# Mutating a minibinder against the ADP-ribose pyrophosphatase YjhB

The target was YjhB, a NUDIX-family ADP-ribose pyrophosphatase from Actinomycetes, and the sequence used may represent one domain of it. Its binding site combined aromatic side chains, mostly on loops, with charged residues on neighbouring strands. The binder was a 73-residue miniprotein that faced this site mainly through its helix.

Target sequence: MSEVEDPWQPGRSAVRVVCVDGQGRVLLLKWRGPEADYWEPPGGGVDPGESPEAGARREFHEETGLPGSAVTDTVVEVRRDFAWFGKPAPRVELFYLARVEEAQAAAPVTLSAWEVGKYVESQWFTVADLADVDAHVEPPDLPEILRTLTS

Starting binder: RKVLYKPSWMRIDEYVKDGNTVIEVYIFNDDDEVQHYIYLELRDGKLVVVDQTNGISNREMDDLIDLVEFLLQ

All structures were computed, and each reported effect reflects a model's assessment of the interface rather than a measurement. Every step mutated the binder's parent sequence, meaning the best design up to that point.

## Step 1: aspartate 62 to glutamate

Changing aspartate 62 to glutamate gave a better predicted binder. On the binder's helix, Asp62 had hydrogen-bonded to target Trp114 but lay near the negative charge of target Glu115. The longer glutamate gave up the bond, still rested against Trp114 and avoided Glu115, so reduced repulsion may explain the gain. This variant became the parent sequence.

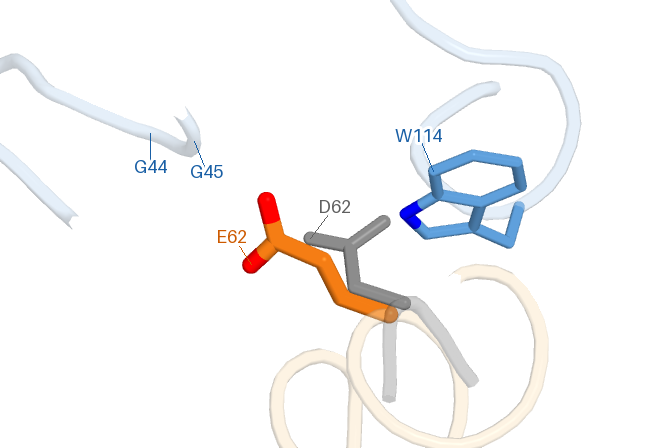
Aspartate 62 (old side chain, gray) to glutamate (new, orange), with target Gly44, Gly45 and Trp114 in blue. These views use one predicted model apiece and draw its polar contacts as dashes; some don't hold up in repeat predictions, and the text doesn't count them.

## Step 2: leucine 67 to isoleucine

With isoleucine replacing leucine 67, the design was a poorer predicted binder. Both side chains reached from the helix to target Trp8 and Trp84, so the contacts did not explain the loss. Isoleucine branches nearer the backbone and may have fitted less comfortably.

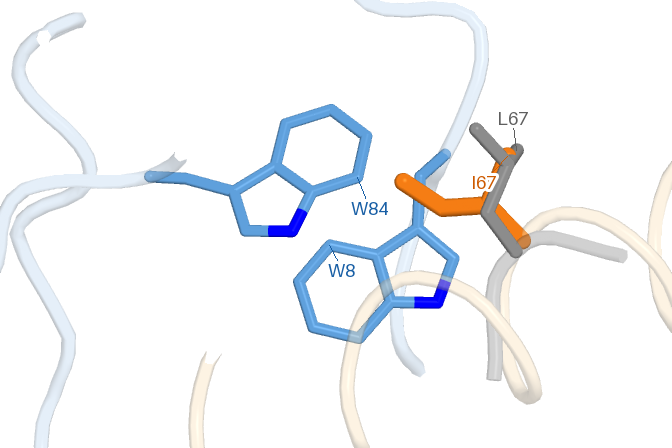
Leucine 67 to isoleucine, with target Trp8 and Trp84.

## Step 3: valine 49 to proline, glutamate 62 to aspartate

Mutating valine 49 to proline and glutamate 62 to aspartate left an essentially equivalent predicted binder, and the parent sequence stayed. Proline, on a binder strand, met target Trp114, which valine had only grazed. Asp62 recovered its hydrogen bond and its unfavourable proximity to target Glu115. The two effects may have cancelled.

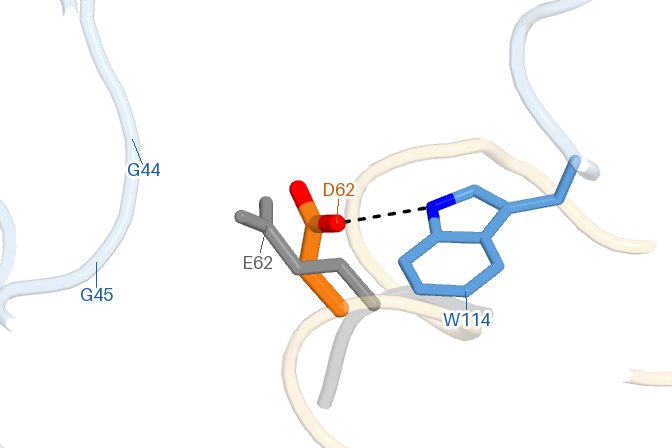
Glutamate 62 to aspartate, with target Gly44, Gly45 and Trp114.

## Step 4: tryptophan 9 to tyrosine, isoleucine 65 to methionine

Tryptophan 9 to tyrosine, with isoleucine 65 to methionine, made little difference to predicted binding and was not kept. In its binder loop, tyrosine still touched target Trp84 and Lys87, trading contact with Phe85 for a hydrogen bond to Trp84. Methionine, like isoleucine, lay against target Trp114.

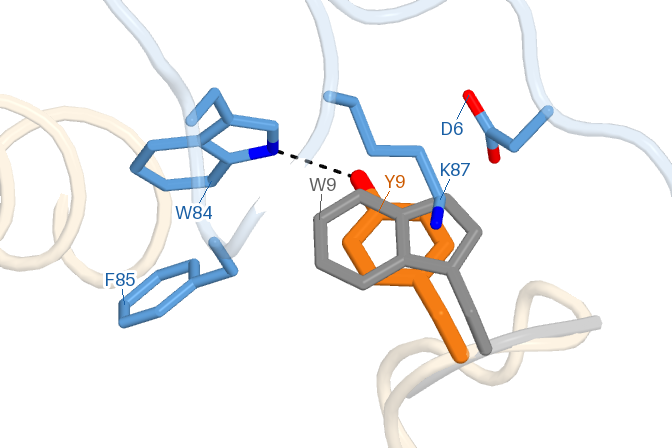
Tryptophan 9 to tyrosine, with target Asp6, Trp84, Phe85 and Lys87.

## Step 5: arginine 59 to glutamate

Arginine 59 to glutamate produced a far poorer predicted binder, which could not be placed reliably on the target. The helical arginine had touched target Phe82 and formed a salt bridge with Glu40, despite lying near target Arg16 and Arg80. Reversing its charge probably turned the attraction to Glu40 into repulsion.

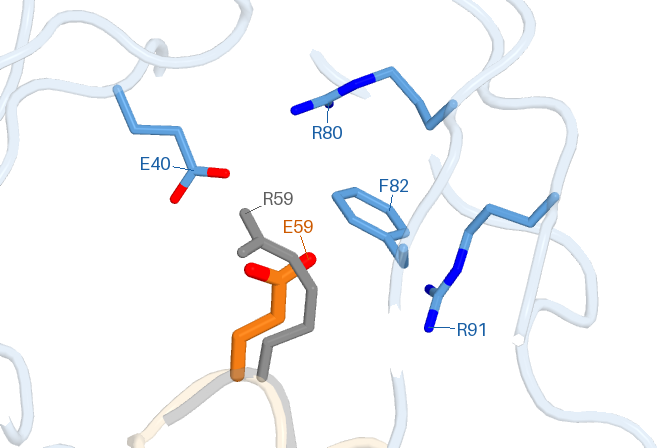
Arginine 59 to glutamate, overlaid on the earlier pose, with target Glu40, Arg80, Phe82 and Arg91.

## Step 6: leucine 64 to isoleucine, aspartate 66 to tyrosine

A poorer predicted binder resulted from leucine 64 to isoleucine with aspartate 66 to tyrosine, both in the helix. Isoleucine kept contact with target Trp84 and added Phe85. Tyrosine leaned on target Trp8 and Arg12 but sacrificed aspartate's salt bridge to Arg12. That loss was a plausible cause, although neither mutation was tested alone.

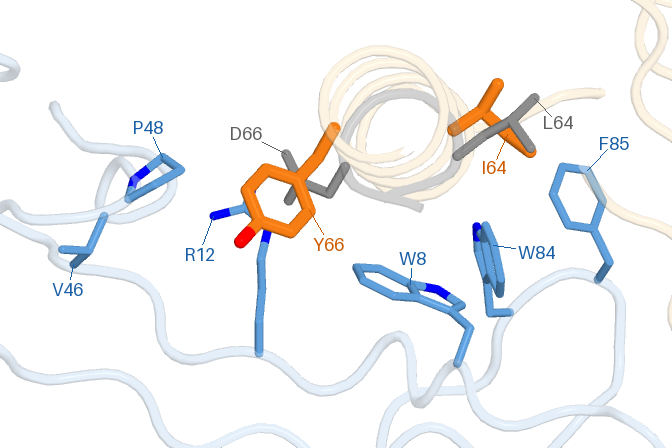
Leucine 64 to isoleucine and aspartate 66 to tyrosine, with target Trp8, Arg12, Trp84 and Phe85.

## Step 7: arginine 59 to isoleucine

Substituting isoleucine for arginine 59 made a poorer predicted binder. It touched target Phe82 and Arg91 and removed the crowding of positive charges, but offered target Glu40 no partner. Hydrophobic contact apparently could not replace that polar interaction.

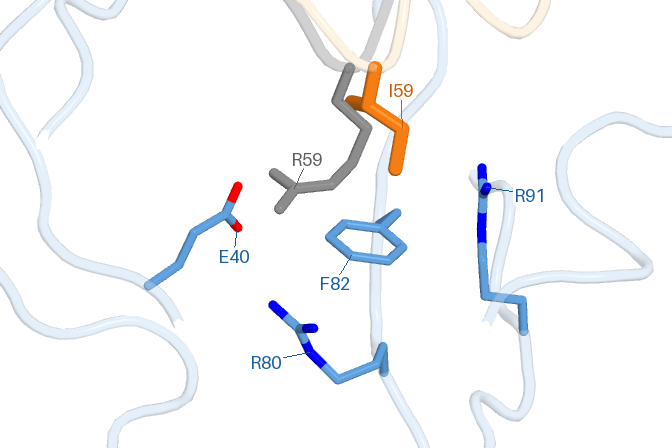
Arginine 59 to isoleucine, with target Glu40, Arg80, Phe82 and Arg91.

## Step 8: asparagine 58 to glutamate

The asparagine 58 to glutamate variant was a much poorer predicted binder, with no dependable bound arrangement. Near the start of the helix, asparagine had hydrogen-bonded to target Lys118. Although glutamate might seem to suit a lysine, its extra length or a repulsion from nearby target Glu115 may have interfered.

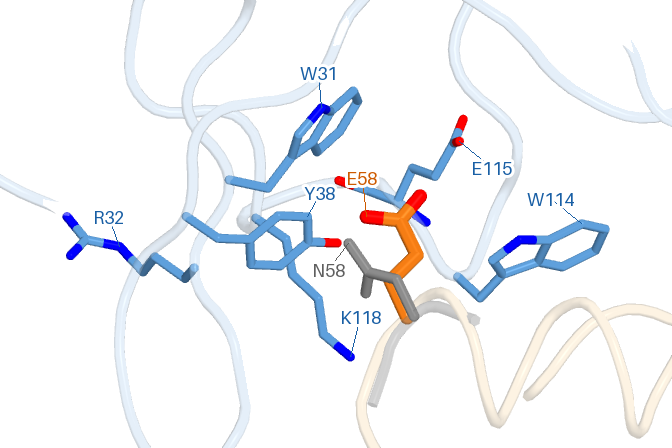
Asparagine 58 to glutamate, overlaid on the earlier pose, with target Tyr38, Trp114, Glu115 and Lys118.

## Step 9: leucine 67 to arginine

Leucine 67 to arginine yielded a far poorer predicted binder. Arginine still touched target Trp8 and Trp84 and even added a salt bridge to target Asp6. Placing a charge in leucine's hydrophobic niche probably cost more than the bridge repaid.

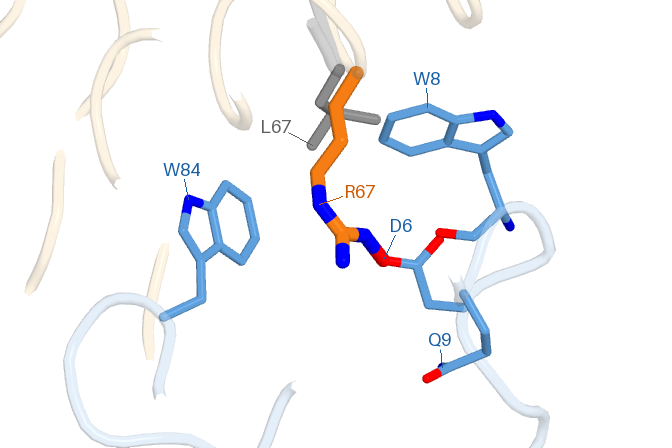
Leucine 67 to arginine, with target Asp6, Trp8, Gln9 and Trp84.

## Step 10: arginine 59 to phenylalanine, glutamate 62 to lysine

Combining arginine 59 to phenylalanine with glutamate 62 to lysine gave a poorer predicted binder. Phenylalanine nestled among target Phe82, Ala83, Trp84, Ala89 and Arg91 but could not bond to Glu40. Lysine retained contact with target Trp114 while bringing positive charge near Arg16. Either drawback could have been responsible.

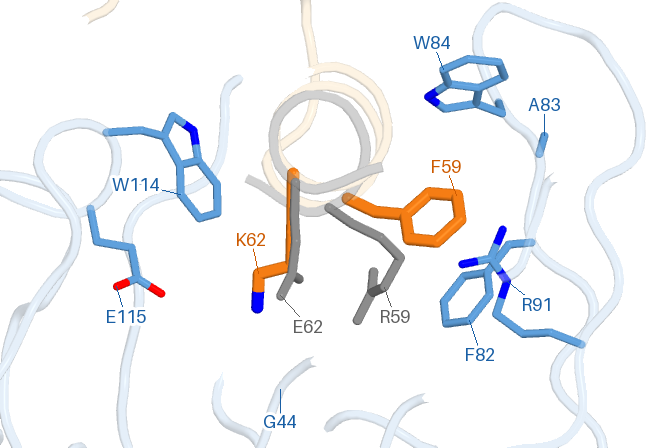
Arginine 59 to phenylalanine and glutamate 62 to lysine, with target Phe82, Trp84, Arg91 and Trp114.

## Step 11: leucine 67 to serine

When leucine 67 became serine, the design was a much poorer predicted binder. Serine hydrogen-bonded to the target backbone at Gln9 and Gly11 but lost both tryptophan contacts. Together with the isoleucine and arginine results, this suggested a need for leucine's shape as well as its hydrophobicity.

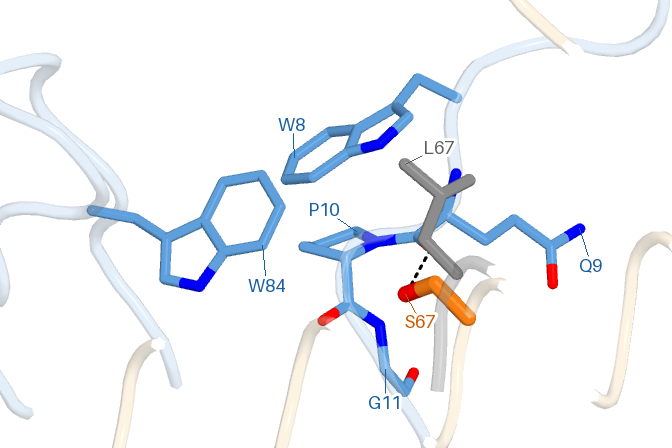
Leucine 67 to serine, with target Trp8, Gln9, Gly11 and Trp84.

## Step 12: arginine 59 to tyrosine, glutamate 60 to aspartate

Arginine 59 to tyrosine, with glutamate 60 to aspartate, made a better predicted binder and became the parent sequence. Tyrosine touched target Phe82 and Glu138 and hydrogen-bonded to Glu40, plausibly satisfying that acid without putting positive charge near the target's arginines. Asp60 preserved glutamate's packing and backbone-mediated hydrogen bonds with target Trp84 and Phe85. Binder Asn58 also gained contacts with target Tyr38, Trp114 and the Arg32 backbone. This step could not divide the credit between the mutations.

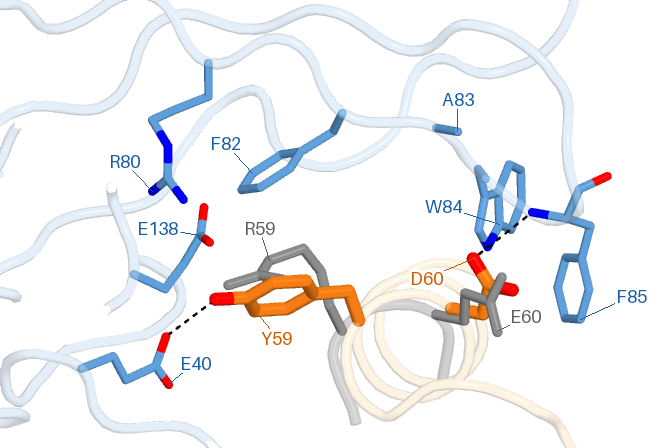
Arginine 59 to tyrosine and glutamate 60 to aspartate, with target Glu40, Phe82, Trp84, Phe85 and Glu138.

## Step 13: isoleucine 38 to valine, aspartate 60 to glutamate

Isoleucine 38 to valine, with aspartate 60 to glutamate, gave a far poorer predicted binder. Position 38, on a binder strand, made no lasting target contact, and Glu60 kept aspartate's interactions. However, binder Asn58 lost its hydrogen bonds to target Arg32 and Tyr38, and binder Tyr5 left target Trp8, suggesting that the binder had shifted.

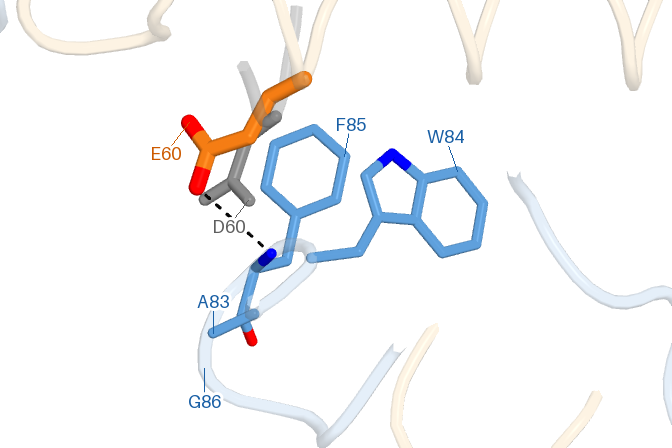
Aspartate 60 to glutamate, with target Ala83, Trp84, Phe85 and Gly86.

## Step 14: lysine 6 to glutamine, phenylalanine 70 to tyrosine

Lysine 6 to glutamine plus phenylalanine 70 to tyrosine produced a comparable predicted binder and was not carried forward. Neither side chain at loop position 6 engaged the target steadily. Either ring at helix position 70 lay against target Trp8, and contacts elsewhere were both gained and lost.

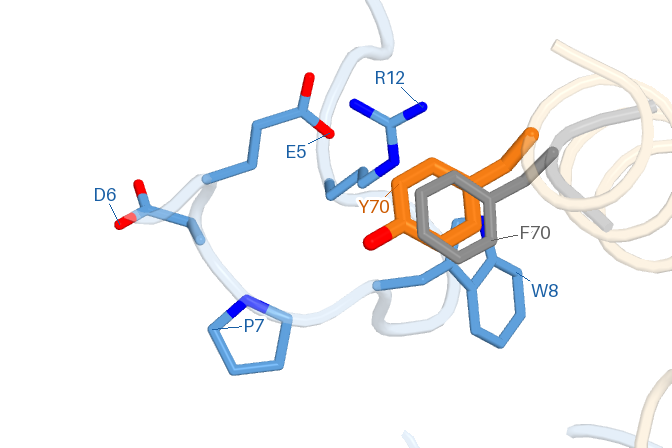
Phenylalanine 70 to tyrosine, with target Asp6, Pro7, Trp8 and Arg12.

## Step 15: isoleucine 38 to valine

Alone, isoleucine 38 to valine was neither a better nor a poorer predicted binder, and the parent sequence stayed. Valine again made no lasting target contact. This implicated Glu60 in the loss at step 13, suggesting that the shorter aspartate mattered alongside binder Tyr59.

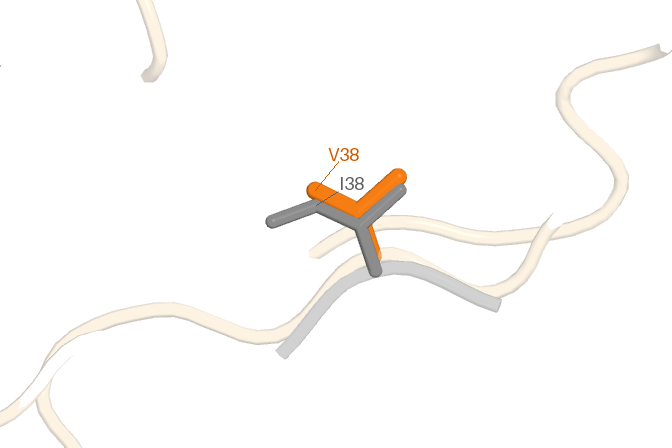
Isoleucine 38 to valine, with no target residue close enough to draw.

## Step 16: methionine 10 to tyrosine, asparagine 58 to tyrosine

Changing both methionine 10 and asparagine 58 to tyrosine gave a much poorer predicted binder whose placement was uncertain. Met10, on a strand, had only brushed target Trp84, whereas Asn58 had hydrogen-bonded to target Tyr38, Lys118 and the Arg32 backbone. A bulky ring could have disrupted this network, although Tyr10 may have contributed.

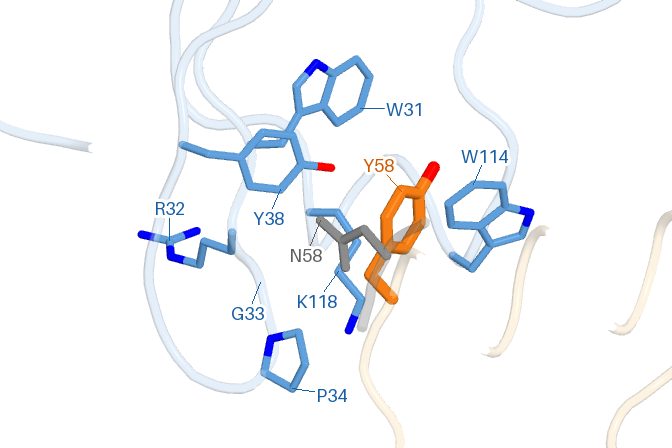
Asparagine 58 to tyrosine, with target Arg32, Tyr38, Trp114 and Lys118.

## Step 17: aspartate 60 to asparagine

Aspartate 60 to asparagine was a far poorer predicted binder, lacking any trustworthy docked position. Aspartate had hydrogen-bonded to the backbone of target Phe85. An amide is similar in size but a weaker acceptor, so the carboxylate itself probably mattered.

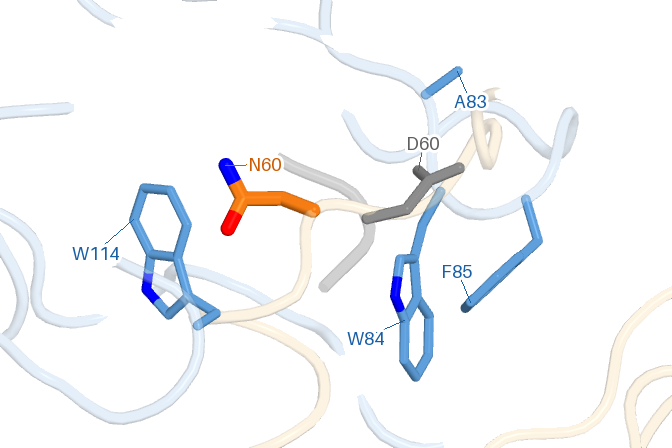
Aspartate 60 to asparagine, overlaid on the earlier pose, with target Ala83, Trp84, Phe85 and Trp114.

## The final design and the target's preferences

The best design came from step 12 and carried three mutations: arginine 59 to tyrosine, glutamate 60 to aspartate and aspartate 62 to glutamate. It was a far better predicted binder than the starting sequence, with a confidently modelled interface.

Final binder: RKVLYKPSWMRIDEYVKDGNTVIEVYIFNDDDEVQHYIYLELRDGKLVVVDQTNGISNYDMEDLIDLVEFLLQ

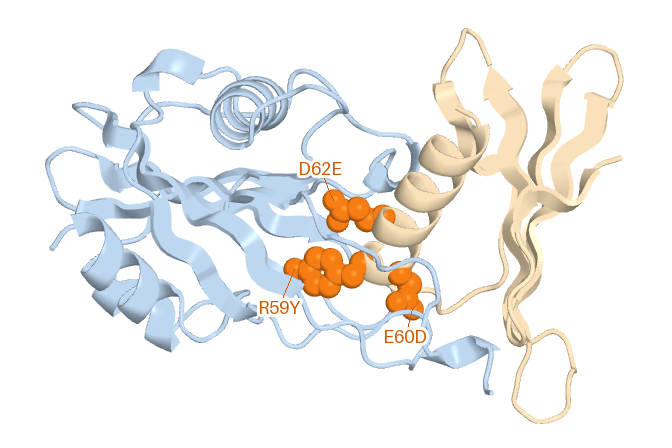
The final complex, with the target pale blue, the binder pale orange and the mutated side chains as orange spheres.

The predictions favoured a helix that covered the target's aromatic residues with hydrophobic side chains. Binder Leu67 met target Trp8 and Trp84, supported by Phe70 on Trp8, Leu64 and the loop residue Trp9 on Trp84 and Phe85, and Met61 on Trp114.

They also favoured precise polar groups near the start of that helix: a compact amide at binder position 58, a side chain at 59 able to touch target Phe82 and donate a hydrogen bond to Glu40, a short carboxylate at 60 for the Phe85 backbone, and glutamate at 62 against Trp114.

The predictions argued against glutamate at 58 or 59, a purely hydrophobic residue at 59, a longer or uncharged residue at 60 alongside Tyr59, and isoleucine, arginine or serine in place of Leu67.